The target was a DUF523 domain-containing protein from Pleomorphochaeta sp.

Target sequence: MNILISRCLLGFPCRYDGKAFKKESLNELINTYKNVHNFIAVCPEVESGMEVPRLPCEIVNDKVLNTAGEDKTEFFNKGARIACNKAKANNIKLAILKSNSPSCGVNFIYDGSFTNKIVEGSGITVRELTKLGVLVVTENDLDLIHDFLKSDLTIE

Starting binder sequence: MSLEEILKMVEENYRFLDKLYKRQKKRLKKEEKSSKKNKKSIKKIRKYMKSLKRSMKSFRRQIRTLERAIKKQ

Predicted complex (target, then binder):
Amino acid sequence: MNILISRCLLGFPCRYDGKAFKKESLNELINTYKNVHNFIAVCPEVESGMEVPRLPCEIVNDKVLNTAGEDKTEFFNKGARIACNKAKANNIKLAILKSNSPSCGVNFIYDGSFTNKIVEGSGITVRELTKLGVLVVTENDLDLIHDFLKSDLTIE
Amino acid sequence: MSLEEILKMVEENYRFLDKLYKRQKKRLKKEEKSSKKNKKSIKKIRKYMKSLKRSMKSFRRQIRTLERAIKKQ
């Protein structure tokens, strides 16, 4: 099966600050299943043409702004389209995306004040993948990821 | 993708989540009846059930939205 995953969760240094994400339990889970499932990487922000490193962004109302007040909404929309095209092309039913990001945050995102405050909401890419019926989870949903990858799930 | 194809996937994912939720509910009941009373395990199961329920609510709303859109066709 094909699984969509944020590139930084695979250990690539593509976050806005140039760092990778490290979580040993996630790495172990991925390694367990990489010979049975195909993990397809996506970084919506980098693939849309944004640099690494780059100024951090937060969702402000219906736009995505960086700390300099620049409107980056179109980059995020383009990144979401790229992710959705990968999802359609690969019959993606599960996406594992990095929590809290303006592109990939699931259930929780930063509130647009640039003060590390979190509110309920979804990142731009998450919203678009969800419209396709994709189950979207984060690195914090290890039990669900395991159950999905191990399960006798029959997808029609 | 057609709206009908999307609805089918959303329904399959909802059904999967519902099956998992019911499994965790049984597991919780068994842990709560155990004389050795593993508080850490109970807390973990409850957290997982809460996460599953949140996802199920989201899919249920999407099913309603898709069903309305399909009727409109």
């Amino acid at each position: 099966m094909n699984i969509l995953i944020s590139r930084c969760l695979l250990g690539f240094p593509c976050r806005y600050d140039g760092k990778a994400f490290k979580k040993e339990s996630l790495n172990e889970l991925i390694n367990t299943y990489k010979n049975v499932h195909n993990f397809i990487a996506v970084c919506p922000e980098v693939e849309s043409g944004m640099e690494v490193p780059r100024l951090p962004c937060e969702i402000v109302n219906d736009k995505v702004l960086n700390t300099a007040g620049e409107d980056k909404t179109e980059f995020f929309n383009k990144g979401a389209r790229i992710a959705c095209n990968k999802a359609k092309a690969n019959n993606i039913k599960l996406a594992i995306l990095k929590s809290n990001s303006p592109s990939c945050g699931v259930n929780f995102i930063y509130d647009g004040s640039f003060t590390n405050k979190i509110v309920e909401g979804s990142g731009i890419t998450v919203r678009e993948l969800t419209k396709l019926g994709v189950l979207v989870v984060t690195e914090n949903d290890l039990d669900l990821i395991h159950d999905f990858l191990k399960s006798d799930l029959t997808i029609e | 993708m057609s709206l009908e194809e999307i609805l089918k996937m959303v329904e399959e994912n909802y059904r999967f989540l519902d099956k998992l939720y019911k499994r965790q509910k049984k597991r919780l009941k068994k842990e709560e009846k155990s004389s050795k009373k593993n508080k850490k395990s109970i807390k973990k199961i409850r957290k997982y059930m809460k996460s599953l329920k949140r996802s199920m609510k989201s899919f249920r709303r999407q099913i309603r939205t898709l069903e309305r859109a399909i009727k409109k066709q």

All structures and outcomes described here were predicted by a model, and none was measured in an experiment.

## Candidate 1: L20N+R54H

In the starting binder, the first reference, L20 on helix 1 rested against target D147, and R54 on helix 2 lay along target N107. With both swaps, the model rated binding far less likely and could not place the binder reliably. Losing a nonpolar side chain at 20, losing arginine's reach at 54, or both could have been responsible.

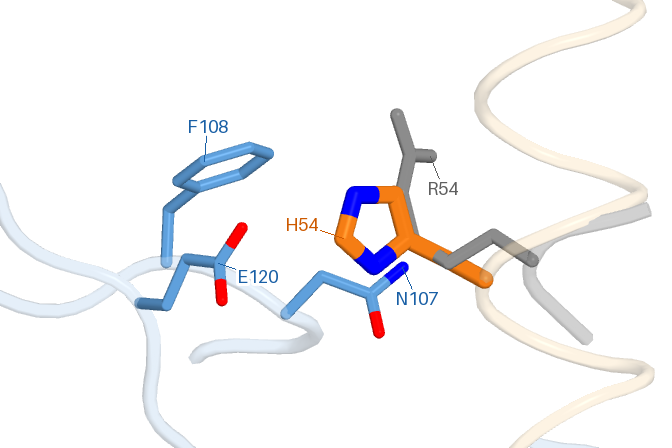
R54H near target N107, F108 and E120, with the old side chain in gray, the new one in orange and target residues in blue. Only one of the repeated predictions is pictured each time, with dashes for its possible hydrogen bonds; the text counts only contacts that most of the models share.

## Candidate 2: L17M

Binder L17, on helix 1, touched L135 in a strand of the target. Predicted affinity was much lower with methionine, and no dependable binding pose emerged. Both side chains are hydrophobic, so the site may have needed leucine's compact, branched shape.

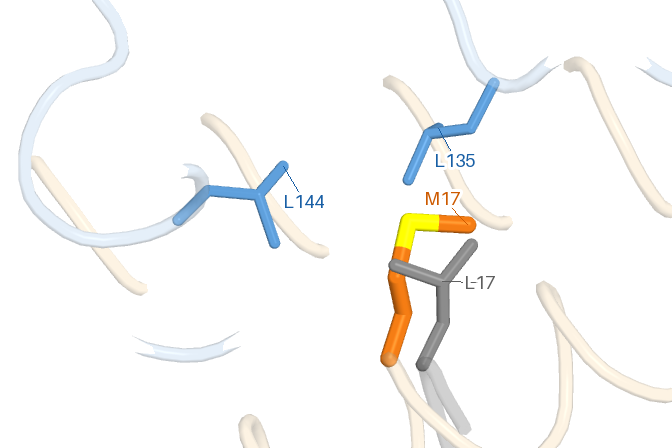
L17M beside target L135 and L144.

## Candidate 3: K47R+S55Y

Neither K47 nor S55, both on binder helix 2, had a consistent contact with the target. This candidate was far more likely to bind, by the model, and became the reference.

R47 stayed clear of the target, but Y55 reached target V106, V137, D141 and L144 and hydrogen-bonded to D141. Binder L17 lost touch with target L135. The swaps were not tested separately, though the contacts pointed to tyrosine, whose ring can cover nonpolar surface that serine cannot reach while its hydroxyl pairs with a carboxylate.

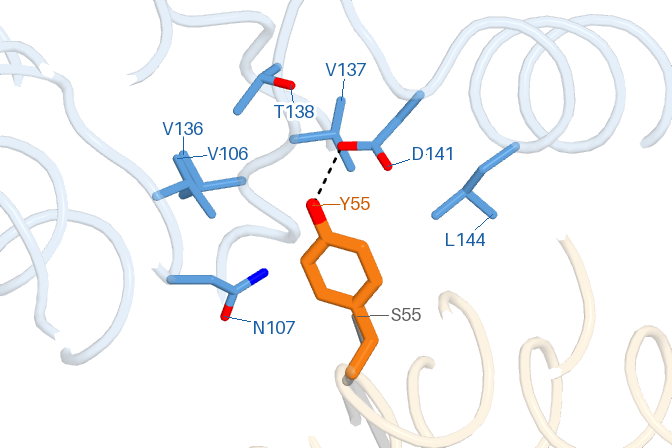
S55Y among target V106, V137, D141 and L144.

## Candidate 4: R54K

In the reference, binder R54 lay against target N107 and F108. Lysine brought a steep drop in predicted affinity. K54 only grazed N107 and no longer reached F108. Since the positive charge was preserved, arginine's longer reach and flat guanidinium group probably mattered more than charge alone.

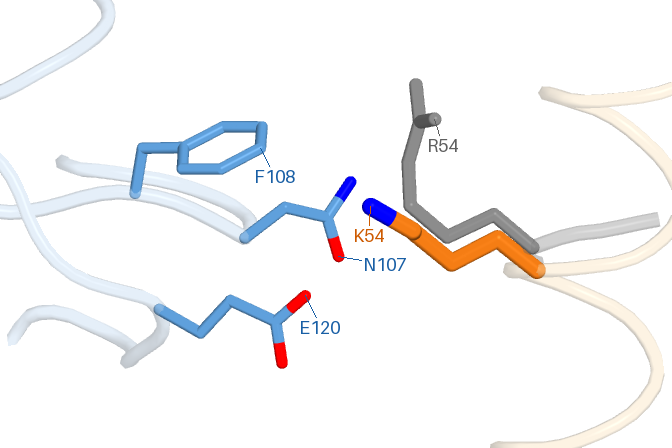
R54K near target N107, F108 and E120.

## Candidate 5: I6W+K44Y

Binder I6, early in helix 1, sat against target L132, while K44 on helix 2 just brushed target D143. The model judged this pair much less likely to bind and found no trustworthy pose. Tryptophan may have been a poor fit for isoleucine's site, but tyrosine also removed a positive charge near an acidic target residue.

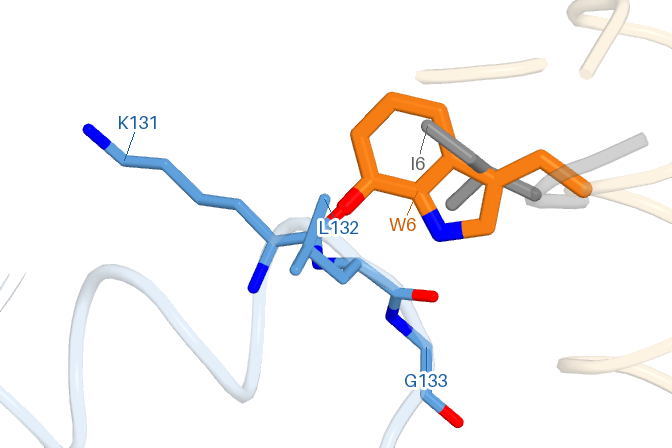
I6W next to target K131, L132 and G133.

## Candidate 6: I6L+Y55V

Binder I6 contacted target L132, and Y55 covered target V106, V137, D141 and L144, with a hydrogen bond to D141. Predicted affinity fell sharply, and the binder's placement became uncertain. Valine has neither tyrosine's ring nor its hydroxyl, yet the change of shape at position 6 could also have accounted for the loss.

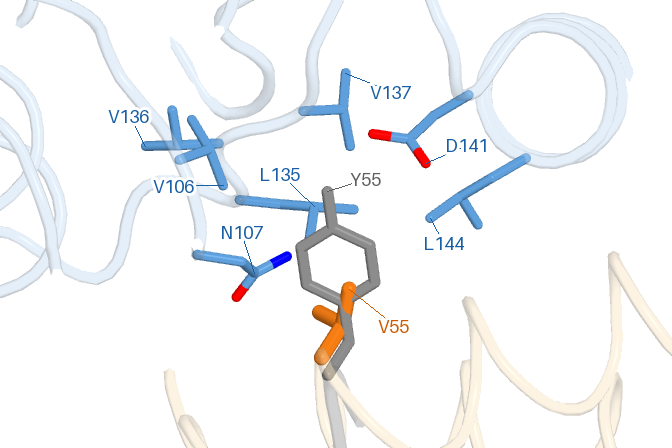
Y55V facing target V106, V137, D141 and L144.

## Candidate 7: L20V

Binder L20 leaned on D147 in a target helix. With valine there, predicted affinity was higher, and the swap joined K47R+S55Y in the reference.

V20 kept the D147 contact, while binder F16 gained one with target L144 and binder L17 returned to target L135. The shorter side chain may have let helix 1 settle closer to these leucines.

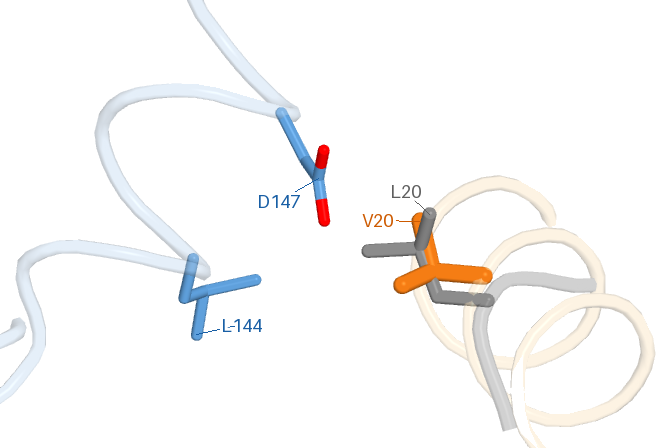
L20V beside target L144 and D147.

## Candidate 8: N13Q+Y55E

N13, on binder helix 1, hydrogen-bonded to the backbone of target K93 and G133. Binder Y55 held its bond to target D141 and now touched target L135 as well as V106, V137 and L144. Binding was much less likely for this candidate, by the model.

Q13 preserved the backbone bonds, whereas E55 only skimmed target N107 and L135. Binder L17 and L52 also lost target L135 and L144, respectively. Glutamate was the likelier cause, since it put a negative charge on a largely nonpolar patch next to D141.

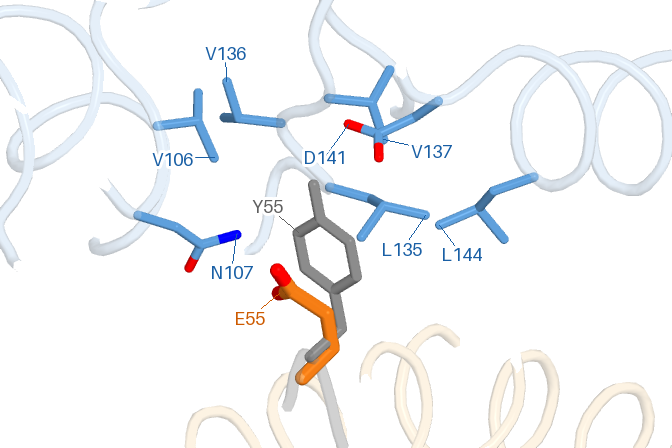
Y55E among target V106, N107, L135, V137, D141 and L144.

## Candidate 9: K44R+Y55M

Binder K44 made only glancing contact with target D143, while Y55 spanned the patch around target V137 and D141. Together, the swaps left predicted affinity far lower.

R44 formed a salt bridge with D143, but M55 retained only target L144. Binder R54 came away from target N107, and binder Q62 from target T130. A flexible hydrophobic chain seemed a poor substitute for the ring, although the effect of R44 was not isolated.

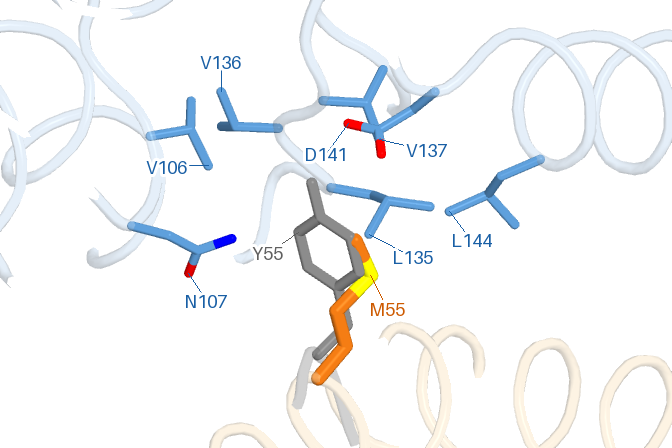
Y55M near target V106, V137, D141 and L144.

## Candidate 10: V10P

Binder V10, on helix 1, sat over target G133. Proline left predicted affinity essentially unchanged and was not carried forward.

P10 still touched G133, and binder F59 now did too, while binder I6 and Q62 lost target L132 and T130, respectively. Proline usually disrupts a helix, and the contacts did not explain why it was tolerated.

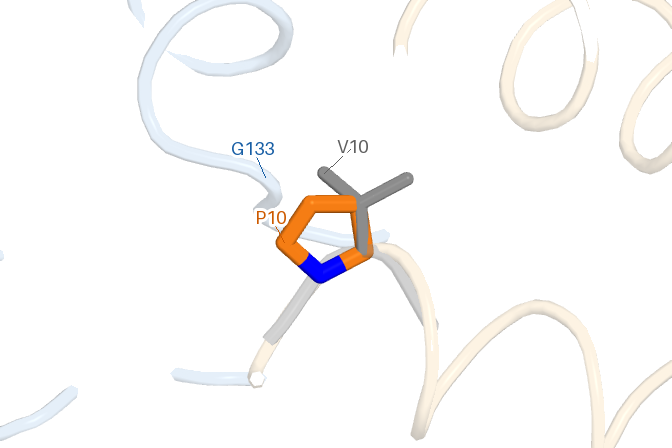
V10P beside target G133.

## Candidate 11: N13S+F16M

Binder N13 bonded to the backbone of target K93 and G133, and F16, a helical turn further on, lay against target L144, D147, F148 and S151. By the model, this candidate was less likely to bind.

S13 made no lasting contact, M16 kept only F148, and binder L17 slipped off target L135. Serine was probably too short to reach the backbone groups that asparagine and glutamine had both engaged, but this pair alone could not show which swap mattered.

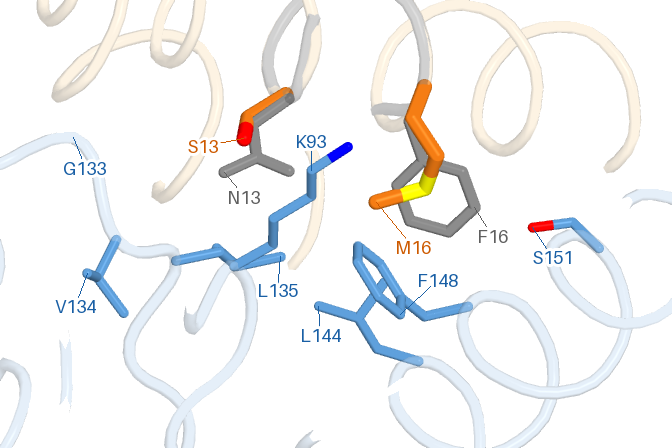
N13S+F16M with target K93, G133, L135, L144, F148 and S151.

## Candidate 12: F16M

Here the only swap was at binder F16, whose ring met target L144, D147, F148 and S151. The model found binding about as likely as before, so the reference stayed.

M16 again touched only F148, and binder Q62 lost target T130. A hydrophobic contact with F148 was apparently enough at this position. That implicated N13S in the previous candidate's decline, either alone or through its combination with M16.

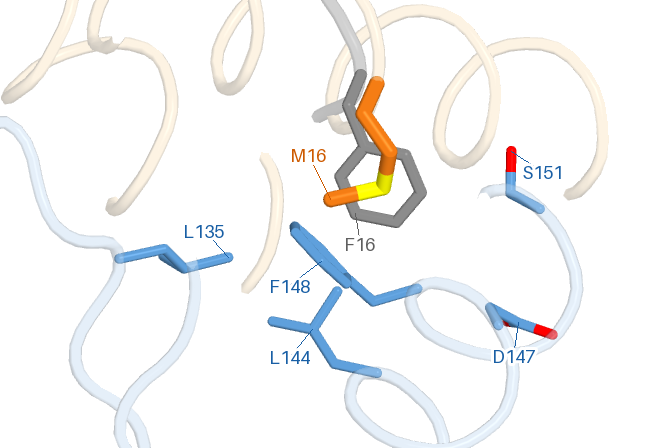
F16M facing target L144, D147, F148 and S151.

## Candidate 13: Q24I

Binder Q24, further along helix 1, had only a marginal contact with target D147. Predicted affinity held roughly level with isoleucine, and the swap was not kept.

I24 rested more fully on D147, and the binder shifted position. Binder M9 moved from target K93 and G133 to K88 and N91, and binder V10 replaced I6 against target L132. The gains and losses may simply have balanced.

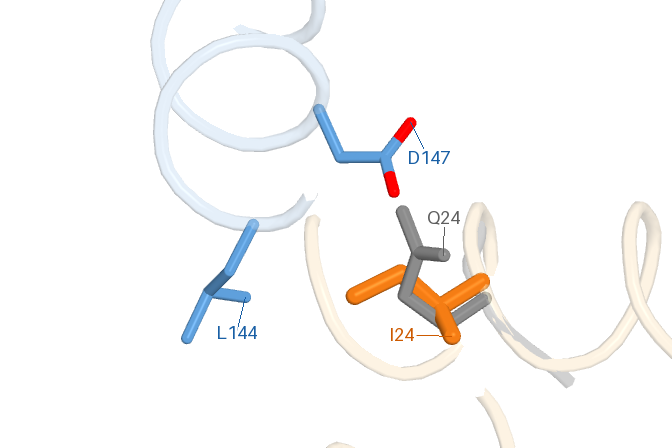
Q24I near target L144 and D147, with the old binder overlaid on the new pose.

## Candidate 14: M9L+K19R

On binder helix 1, M9 contacted target K93 and G133, while K19 had no regular partner on the target. The pair made binding more likely, by the model, and both swaps entered the reference.

L9 kept methionine's contacts and added target V134, while R19 remained off the interface. Leucine's branched end may have fitted this target loop more snugly, though an indirect contribution from arginine could not be excluded.

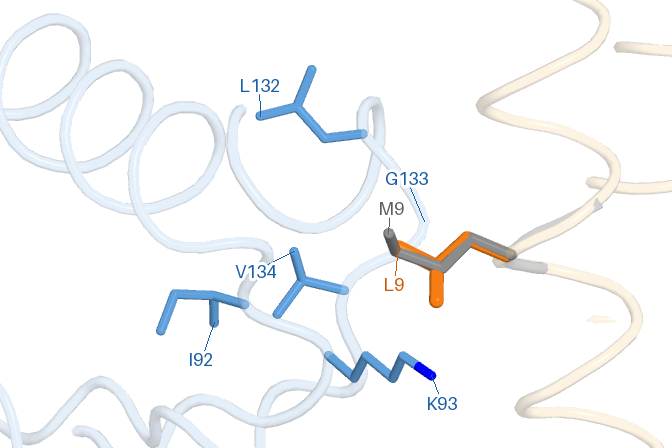
M9L beside target K93, G133 and V134.

## Candidate 15: L17S

In the updated reference, binder L17 bridged target L135 and L144. Serine made predicted affinity much lower, and the model could not settle on a pose. A small polar side chain would have left these leucines poorly covered. Taken with L17M, this suggested a need for both hydrophobic bulk and a particular shape.

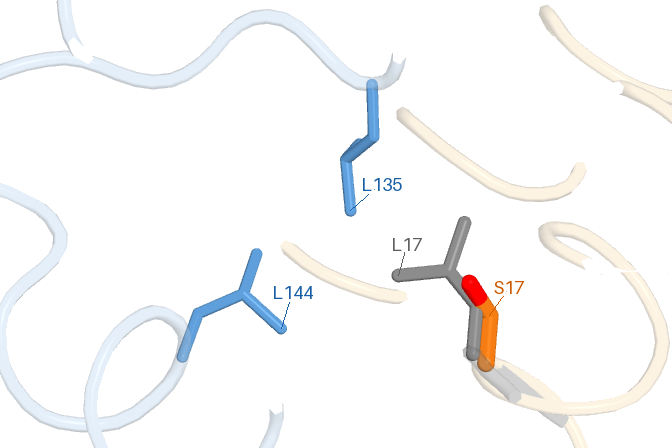
L17S by target L135 and L144, with the variant overlaid on the earlier design's pose.

## Candidate 16: Y55H+E67R

Binder Y55 lay across target V106, L135, V137, D141 and L144 and hydrogen-bonded to D141, whereas E67, late in helix 2, did not engage the target. Predicted affinity was much the same, and neither swap was adopted.

H55 touched only L135, and R67 stayed away from the target. Binder Q62 traded side-on contact with target T130 for a hydrogen bond to the backbone of target K131. The contacts did not explain why so much could be shed. An aromatic ring at 55 may have mattered more than the D141 bond, or R67 may have compensated.

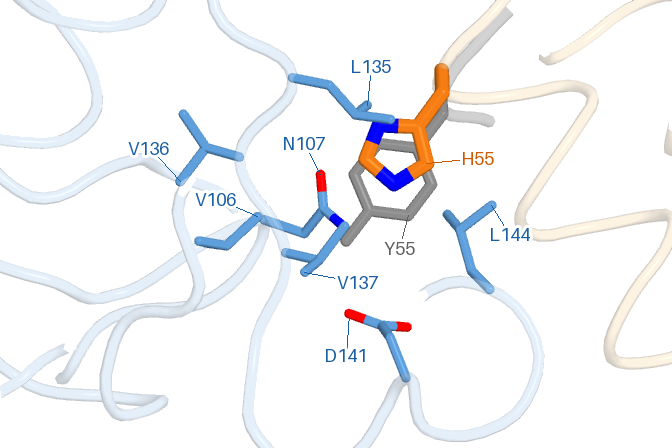
Y55H among target V106, L135, V137, D141 and L144.

## Candidate 17: K44D+Y48W

On binder helix 2, K44 grazed target D143. Y48 nestled against target D143 and L144, hydrogen-bonding to their backbone and to target D147. This candidate was far less likely to bind, according to the model.

D44 made no stable contact, and W48 stayed against D143 and L144 without any of the hydrogen bonds. Binder F16, V20 and Y55 lost target S151, D147 and D141, respectively. Both removing the hydroxyl and bringing a negative charge near this acidic stretch were plausible causes.

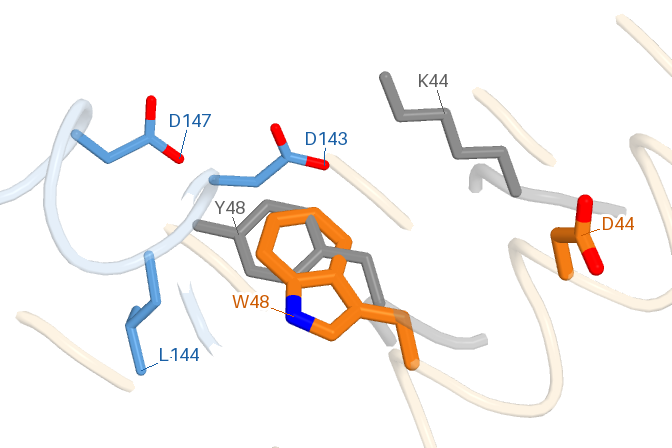
K44D+Y48W alongside target D143, L144 and D147.

## Candidate 18: I6L

Binder I6 rested against target L132. Leucine alone lowered predicted affinity by a wide margin.

L6 touched both K131 and L132 of the target, but binder M1 lost target K88, and binder L9 lost target K93 and G133. Moving the side-chain branch outward may have unseated the start of helix 1. The result also meant that candidate 6's decline could not be pinned on Y55V.

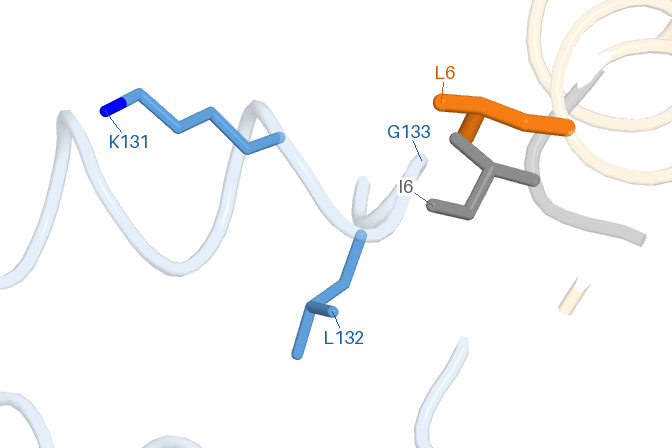
I6L beside target K131, L132 and G133.

## The final design

Candidate 14 was the best overall. It carried M9L+K19R+L20V+K47R+S55Y, was far more likely to bind than the starting design, by the model, and had a confidently predicted interface.

Final binder sequence: MSLEEILKLVEENYRFLDRVYKRQKKRLKKEEKSSKKNKKSIKKIRRYMKSLKRYMKSFRRQIRTLERAIKKQ

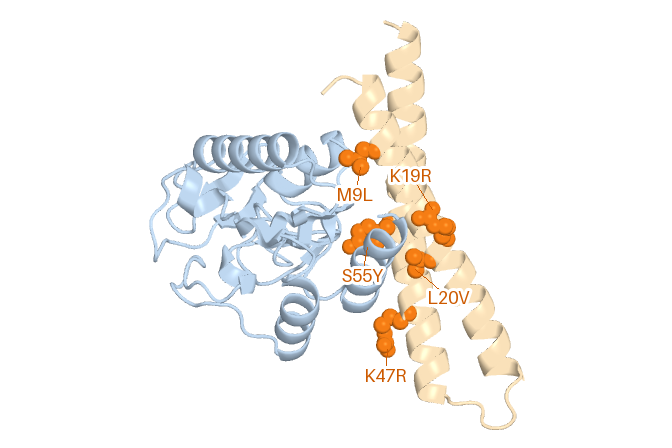
The final complex, with the target in pale blue, the binder in pale orange and side chains that differ from the start as orange spheres.

## What the target wanted

On binder helix 1, the predictions favored closely fitted nonpolar side chains: isoleucine at 6 against target L132, leucine at 17 against target L135 and L144, and the smaller valine at 20 by target D147. Leucine at 9, introduced with K19R, appeared to suit the target loop at G133 and V134. Position 13 seemed to need an amide able to reach the backbone of target K93 and G133. Positions 10, 16 and 24 each tolerated the swap tried there.

On helix 2, they favored arginine at 54 along target N107 and tyrosine at 48, hydrogen-bonded to target D147 and the nearby backbone. Position 55 did best with an aromatic ring, with tyrosine covering target V106, L135, V137 and L144 and bonding to D141, and histidine holding level alongside E67R.

The predictions argued against even conservative swaps at binder positions 6, 17 and 54. Less certainly, because these came in pairs, they disfavored serine at 13, asparagine at 20, tryptophan at 48, nonaromatic residues at 55, and acidic side chains facing target D141 and D143.